Stepwise mutation of a nanobody against an anti-anti-sigma factor

The target was an anti-anti-sigma regulatory factor from Micromonospora.

Target sequence: MTPPPPPRRLALVEVRIDEDDLHQLRETRACLDRLLALRPGRVEVDLSGCRRLDLAALHLLRDVHRRLAEVRAVLAVRAADPEVRRSLRAAGLEPSLPAPADQEGRVR

Starting nanobody, numbered sequentially along the chain: QVQLVESGGGLVQPGGSLRLSCAASGITISINTGGWYRQAPGKQRELVARSTPGGSTEYADSVKGRFTISRDNDKSTVYLQMNSLKPEDTAVYYCNIELPFPGSSLQVDSWGQGTQVTVSS

Co-folded model of the target and the binder:
């Protein structure tokens, strides 16, 4: 009797984008294009290192969101700065909140 | 589609051994840094072992001499052999593959969902 196969798992890909990366948007877009070509099931973009997003950065994120949705994959965006979070909401990209932390740190 | 699947966890007595496997699909691991991290309840995730394509390995001090990372590029699989297990090794173990993109400064990681290791009498 063979055991049942383990449940399928979609890979989580995390991408950290900081303000230096946003100042080099051509290179950042090229990297994201190559990442999407790998067909990930879920991409989490961490914007915790950003204090603002200009319109070009928001357009890039919306494009990534659309392209992932077309193949039934998920984009999730994390951000802590209030202005970044407001910009994301205005663009239809509801940001995740940081998980509550206790004295011993974080749980995933 | 990119997928990392961990297996090989379980319940084991102190002094025992387990071998964790991380099967990668959609990624060519022969060109990627791969590793294992663990997270115990209430603690931050920590590096356990890392292996580069060039053959360098890194281990947390707490596991040196007991754990060995290896890879099989033909099977796109990264392994962690865990010997002389202790109760403090109890955690969820996560596979991680770093995805270097030449010409990019972006940090891109691929993570599995984790496999539980419990070391108890």
């Amino acid at each position: 009797m063979t055991p049942p196969p383990p449940p399928r798992r979609l890979a989580l890909v995390e991408v950290r984008i900081d303000e230096d990366d946003l100042h080099q948007l051509r290179e950042t877009r090229a990297c994201l294009d190559r990442l999407l070509a790998l067909r990930p099931g879920r991409v989490e973009v961490d914007l915790s290192g950003c204090r603002r997003l200009d319109l070009a950065a928001l357009h890039l994120l919306r494009d990534v969101h659309r392209r992932l949705a077309e193949v039934r994959a998920v984009l999730a965006v994390r951000a802590a700065d209030p202005e970044v979070r407001r910009s994301l909401r205005a663009a239809g990209l509801e940001p995740s909140l940081p998980a509550p932390a206790d004295q011993e740190g974080r749980v995933r | 589609q990119v997928q990392l699947v961990e297996s090989g966890g379980g319940l084991v007595q102190p002094g025992g051994s387990l071998r964790l496997s991380c099967a990668a699909s959609g990624i060519t691991i022969s060109i990627n840094t791969g590793g294992w991290y663990r997270q115990a309840p209430g603690k931050q995730r920590e590096l356990v072992a890392r292996s580069t394509p060039g053959g360098s390995t890194e281990y947390a001090d707490s596991v040196k001499g007991r754990f060995t990372i290896s890879r099989d590029n033909d099977k796109s699989t990264v392994y962690l052999q865990m010997n002389s297990l202790k109760p403090e090794d109890t955690a969820v173990y996560y596979c991680n593959i770093e995805l270097p993109f030449p010409g990019s400064s972006l940090q891109v990681d691929s993570w599995g969902q984790g496999t539980q290791v419990t070391v108890s009498s």

Nothing was measured in the laboratory; every structure and every effect described here was computed.

The predicted effect of the first mutation, G34V in CDR1, was favorable. Neither glycine nor valine made lasting contact with the target, although binder Q107 came to rest against target R16. Valine suits β-strands better than glycine and may have steadied the nanobody, but the contacts did not explain the gain. This variant became the working design.

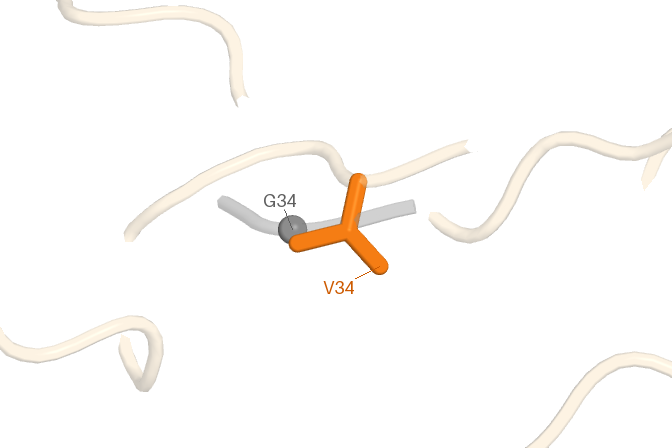
G34V, with no target residue near enough to draw; close-ups show old side chains in gray, new ones in orange and target residues in blue. In every panel, a dashed line is a polar contact in that particular model; the text goes by what most predictions agree on, which may be fewer bonds.

The next step evaluated V108I and S110V in CDR3, and the result was a tighter predicted binder than the working design. Binder V108 had touched target V15, and the larger isoleucine also reached L35. Binder S110 had only grazed target L12 and V13, whereas valine settled against V13. Framework residues also gained contacts with target R9 and R108. Added nonpolar contact plausibly helped, though neither mutation could be credited alone. Both were kept.

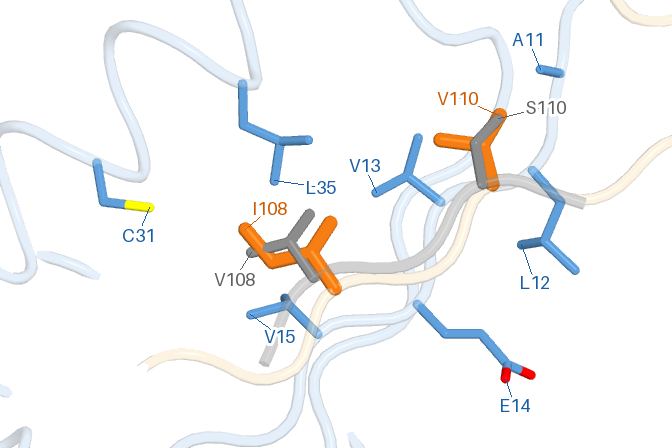
V108I and S110V beside target L12, V13, V15 and L35.

The binder bearing G26F in CDR1 and F101D in CDR3 was predicted to stick about as well as the working design. Position 26 only brushed target L38, with or without a ring. Binder F101 had lain against target R34 and L35; aspartate instead touched C31 and formed a salt bridge with R34. The charge pair may have offset the lost hydrophobic contact. Neither mutation was retained.

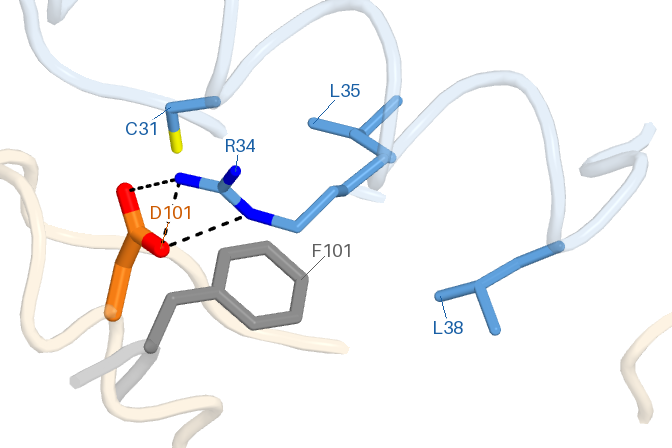
F101D with target C31, R34, L35 and L38.

The computed effect of L106I and Q107K, both in CDR3, was neutral. Isoleucine preserved the leucine's contacts with target D21, T28 and C31 but missed V15. Lysine kept the backbone hydrogen bond to target R16, lost the glutamine's close contact with that residue, and brought a positive charge near target R106. Backbone bonds can survive a change of side chain, which may explain the tolerance. The working design stayed as it was.

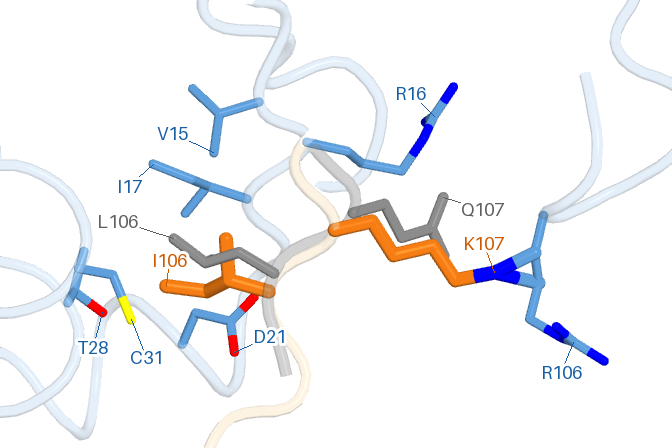
L106I and Q107K among target V15, R16, D21, T28, C31 and R106.

Next came P100K and I108V in CDR3, which gave a tighter modelled binder than the working design. Position 100 had no stable target contact as proline or lysine. Returning binder position 108 to valine kept target V15 but gave up L35, and binder R45 lost a hydrogen bond to the backbone of target R108. These losses did not account for an improvement; removing the proline might have let the loop sit more comfortably. Both mutations were carried forward.

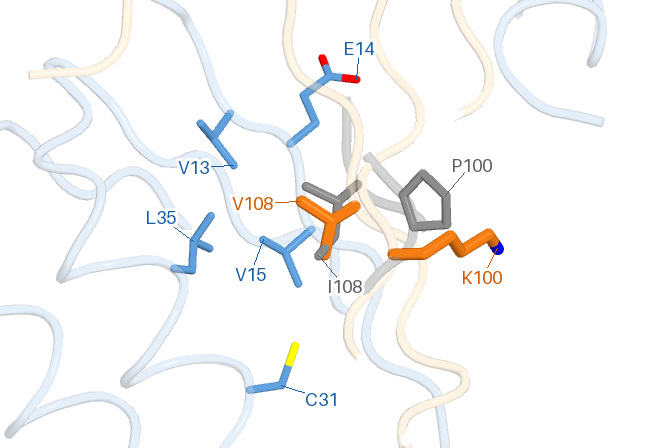
I108V and P100K, with target V13, V15, C31 and L35.

With G103N and D109H in CDR3, the binder was expected to hold the target about as well as the working design. Asparagine remained peripheral, skimming target Q24 as well as the E27 that glycine had skimmed. Histidine maintained the aspartate's backbone hydrogen bond to target E14. Removing a negative charge beside a glutamate might seem helpful, but the pair brought no net gain and was set aside.

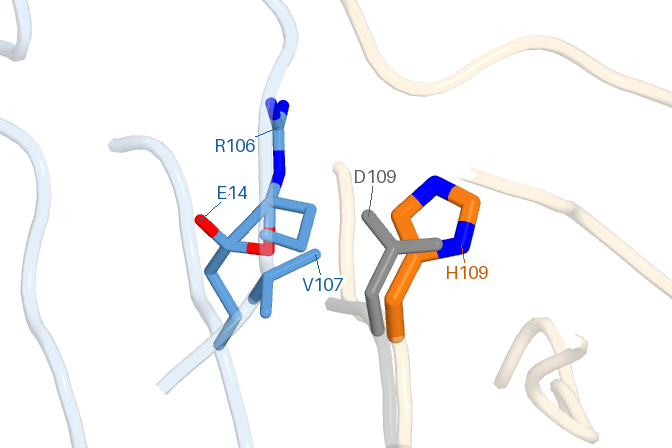
D109H near target E14, R106 and V107.

The effect of the CDR3 mutations N96I and L99I on predicted binding was neutral. Binder N96 had lightly touched target R106, and isoleucine made no lasting contact. At binder position 99, faint contact with target L35 and L38 shrank to L38 alone. Both positions seemed too marginal for these changes to matter, and neither was adopted.

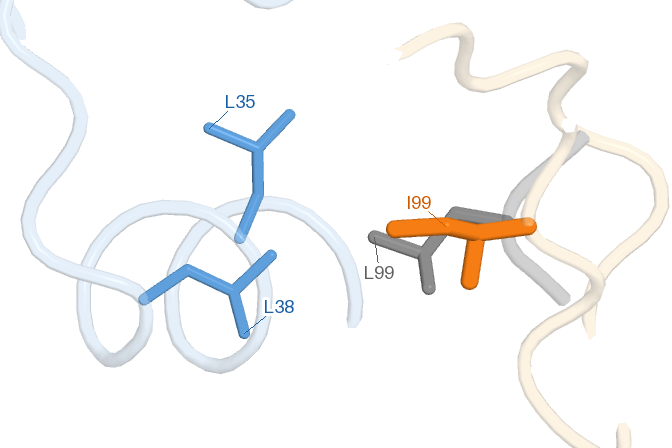
L99I with target L35 and L38.

G103M was evaluated alone, yielding a binder computed to be about as tight as the working design. Like glycine, methionine only brushed target E27. This part of CDR3 apparently offered a long hydrophobic side chain little to bury itself against, so glycine remained.

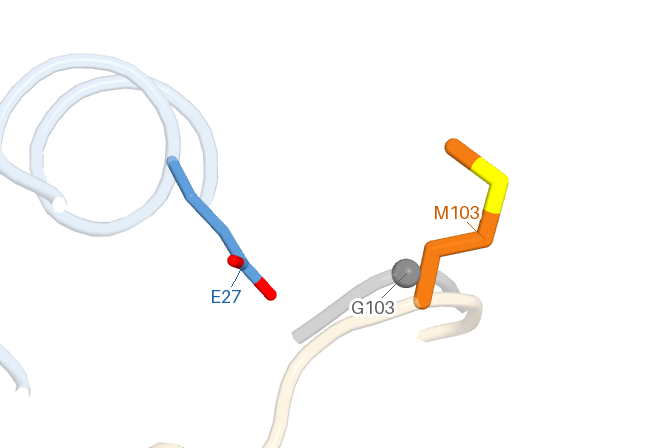
G103M beside target E27.

The binder carrying L106K and V108T in CDR3 was predicted to stick worse than the working design. Lysine formed a salt bridge with target D21 and a hydrogen bond to T28, and still touched C31, but lacked the leucine's contact with V15. Threonine also left target V15, touching L35 instead. Binder S104, Q107 and W111 each lost a contact too. A likely reading was that the new polar bonds could not repay uncovering V15 from both positions at once. The pair was rejected.

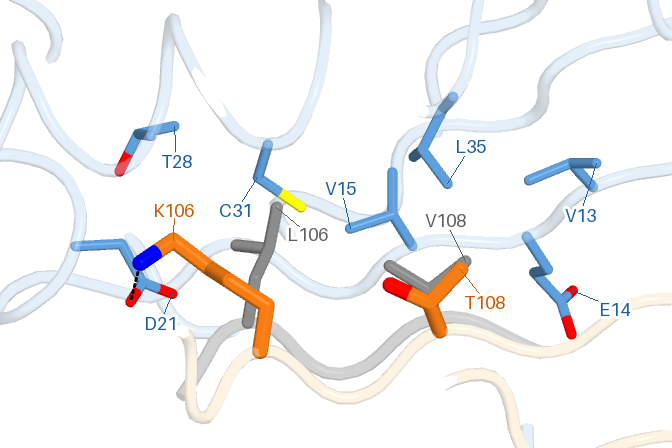
L106K and V108T with target V15, D21, T28, C31 and L35.

S104A and L106P in CDR3 had a neutral effect on modelled binding. Alanine gave up the serine's contact with target C31 and only grazed Q24 and E27, while binder S105 picked up C31. Proline retained the leucine's contacts with target V15, D21 and C31 and added I17 and T28. Its nonpolar ring appeared to fit, but touching more residues did not bring a better prediction. The working design was unchanged.

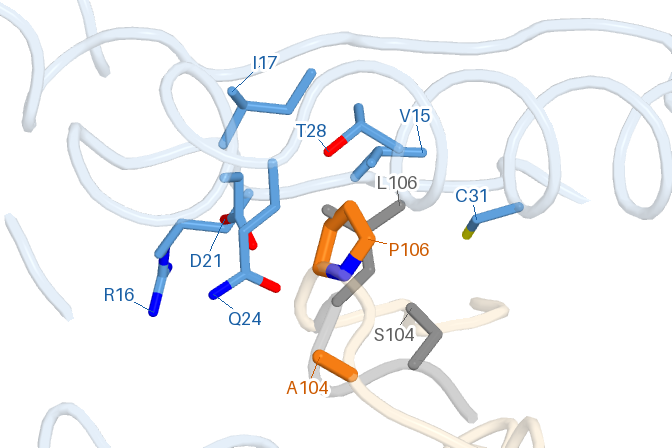
L106P and S104A near target V15, I17, D21, Q24, T28 and C31.

The following step evaluated G26Y in CDR1 and F101N in CDR3, and predicted binding matched that of the working design. Tyrosine, like glycine, hardly reached target L38. Binder F101 had covered target C31, R34 and L35, while asparagine kept only C31. Small gains and losses occurred elsewhere, including a new hydrogen bond from binder S105 to target D21. The aromatic ring at 101 seemed dispensable, even without a salt bridge to replace it. Neither mutation was kept.

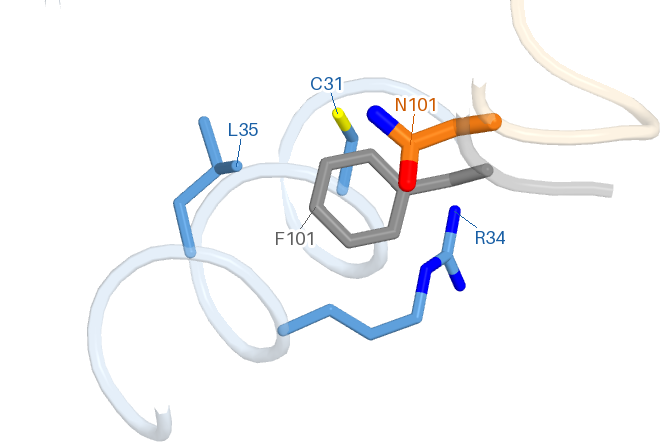
F101N with target C31, R34 and L35.

The binder bearing F101L and S104Y in CDR3 was expected to stick as well as the working design. Leucine kept target L35 but lost C31 and R34. Tyrosine preserved the serine's contact with target C31 and extended to A30, and binder D109 gained a salt bridge with target R108. Contact along the helix seemed to be redistributed without net benefit, and the pair was dropped.

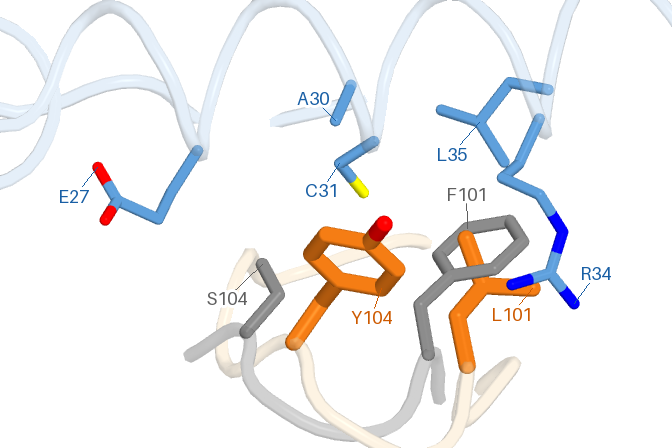
F101L and S104Y along target A30, C31, R34 and L35.

The predicted effect of R50S in CDR2 and L106T in CDR3 was neutral. Serine lost the arginine's contact with target R108. Threonine gave up target V15, stayed against D21 and C31, and hydrogen-bonded to D21. A polar residue was thus tolerated at binder position 106, perhaps because binder V108 still covered target V15. These mutations were not carried forward.

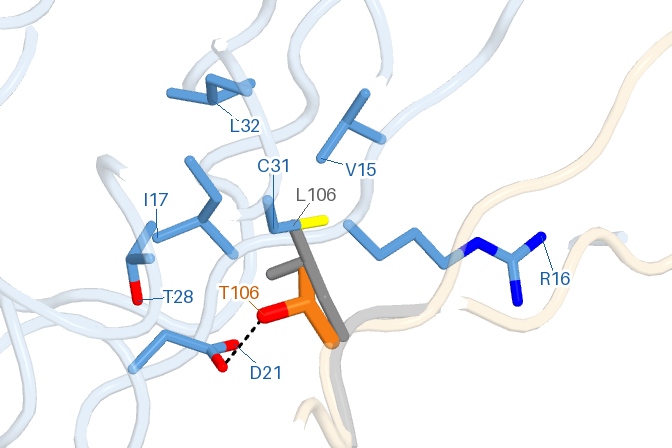
L106T among target V15, D21, T28 and C31.

Evaluating N96W and P102Q in CDR3 produced a predicted binder as tight as the working design. Tryptophan lay against target R106, which asparagine had only brushed. Glutamine kept the hydrogen bond that the proline's backbone had made with target R34. Binder Y37 gained a hydrogen bond, and binder R50 a salt bridge, to target E104. These additions near the target's C-terminus, possibly a mobile segment, brought no evident benefit, so the working design stood.

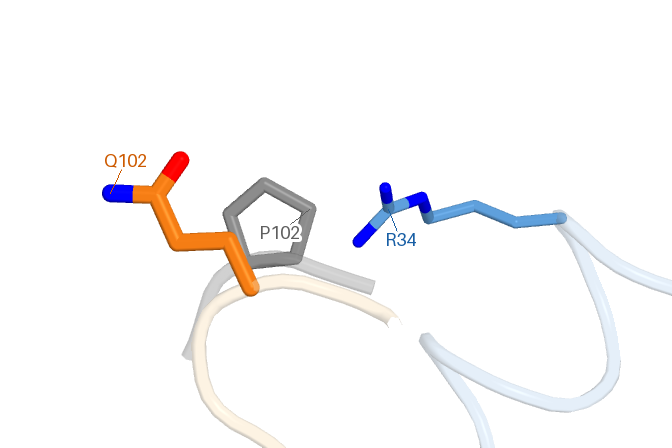
P102Q beside target R34.

The binder with Q107A and D109A in CDR3 was computed to stick worse than the working design. Both backbone hydrogen bonds, to target R16 and E14 respectively, survived, but alanine lacked the glutamine's close contact with R16. That contact had also vanished in neutral steps, so it was an incomplete explanation. Trimming two side chains together may have left this stretch less well supported. Both mutations were discarded.

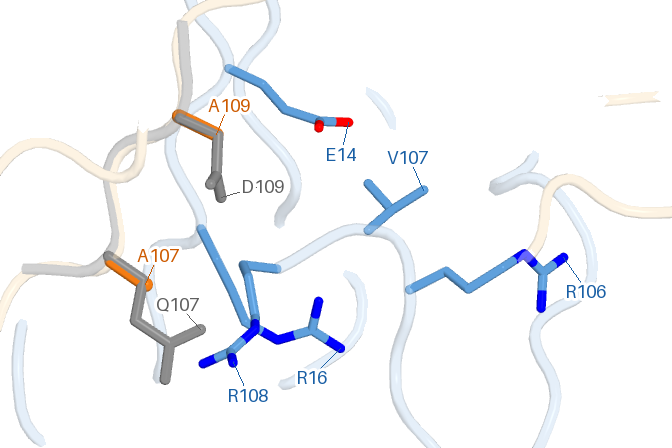
D109A and Q107A with target E14, R16, R106 and R108.

The effect of R50H in CDR2 and D109P in CDR3 on predicted binding was strongly detrimental. Histidine lost the contact with target R108, as serine had without apparent cost. Proline kept a backbone hydrogen bond to target E14 and pressed against that residue. Farther away, binder V2 lost its contacts with target A11 and P40 and its backbone bond to L38. Proline has a constrained backbone and no amide hydrogen, so it may have distorted the strand pairing and shifted the binder, although it was not tested alone. The pair was rejected.

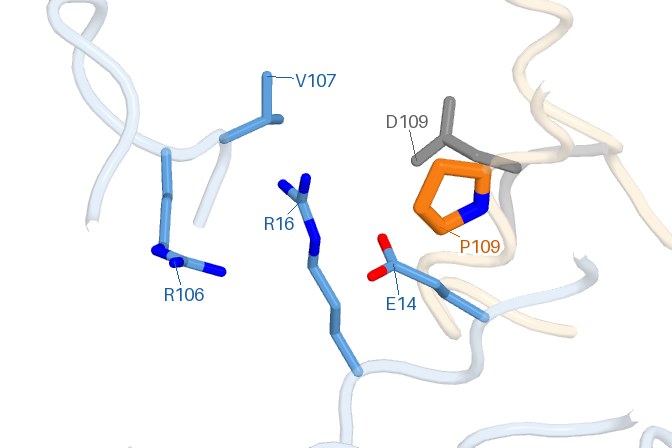
D109P near target E14, R16, R106 and V107.

The mutations F101V and L106F in CDR3 gave a binder predicted to be about as tight as the working design. Valine held target C31 and R34 but not L35. Phenylalanine kept the leucine's contacts and spread onto target E27 and T28. Binder E98 gained a salt bridge with target R108, while binder R50 came close to that like charge, and binder S104 and Q107 each lost a contact. The changes appeared to balance, and neither mutation was adopted.

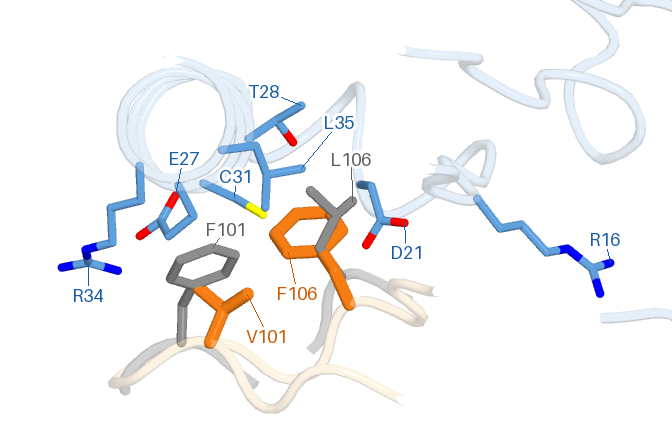
L106F and F101V with target D21, E27, T28, C31, R34 and L35.

The best design overall was therefore the one from the fifth step, differing from the start by G34V, P100K and S110V. Its interface was modelled with confidence, and its predicted binding was far better than that of the starting nanobody.

Final sequence: QVQLVESGGGLVQPGGSLRLSCAASGITISINTVGWYRQAPGKQRELVARSTPGGSTEYADSVKGRFTISRDNDKSTVYLQMNSLKPEDTAVYYCNIELKFPGSSLQVDVWGQGTQVTVSS

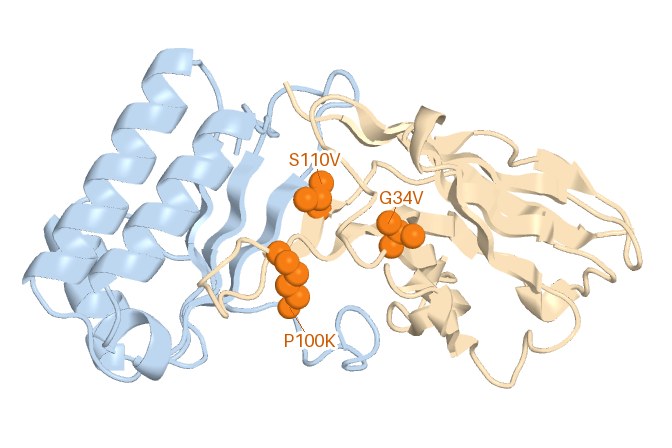
The final complex, with the target in pale blue, the binder in pale orange and side chains that differ from the start as orange spheres.

Taken together, the predictions favored a binder that paired with the target's L12 to R16 strand, through backbone hydrogen bonds from binder Q107, D109 and W111 to target R16, E14 and L12. Alongside these, they favored valine or isoleucine at binder position 108 against target V15, and valine at 110 against target V13. Binder V2 supplied another anchor at target A11, L38 and P40. The best design also had valine at 34 and lysine at 100, both without direct contact.

Binder positions facing the target's helices were more forgiving. Position 106 accepted several nonpolar side chains or threonine, and 101 accepted hydrophobic, polar or acidic ones, while added bulk at 26, 96, 103 or 104 brought no predicted gain. The combinations to avoid were lysine at 106 with threonine at 108, alanine at both 107 and 109, and above all proline at 109 with histidine at 50, where the proline was the likelier cause.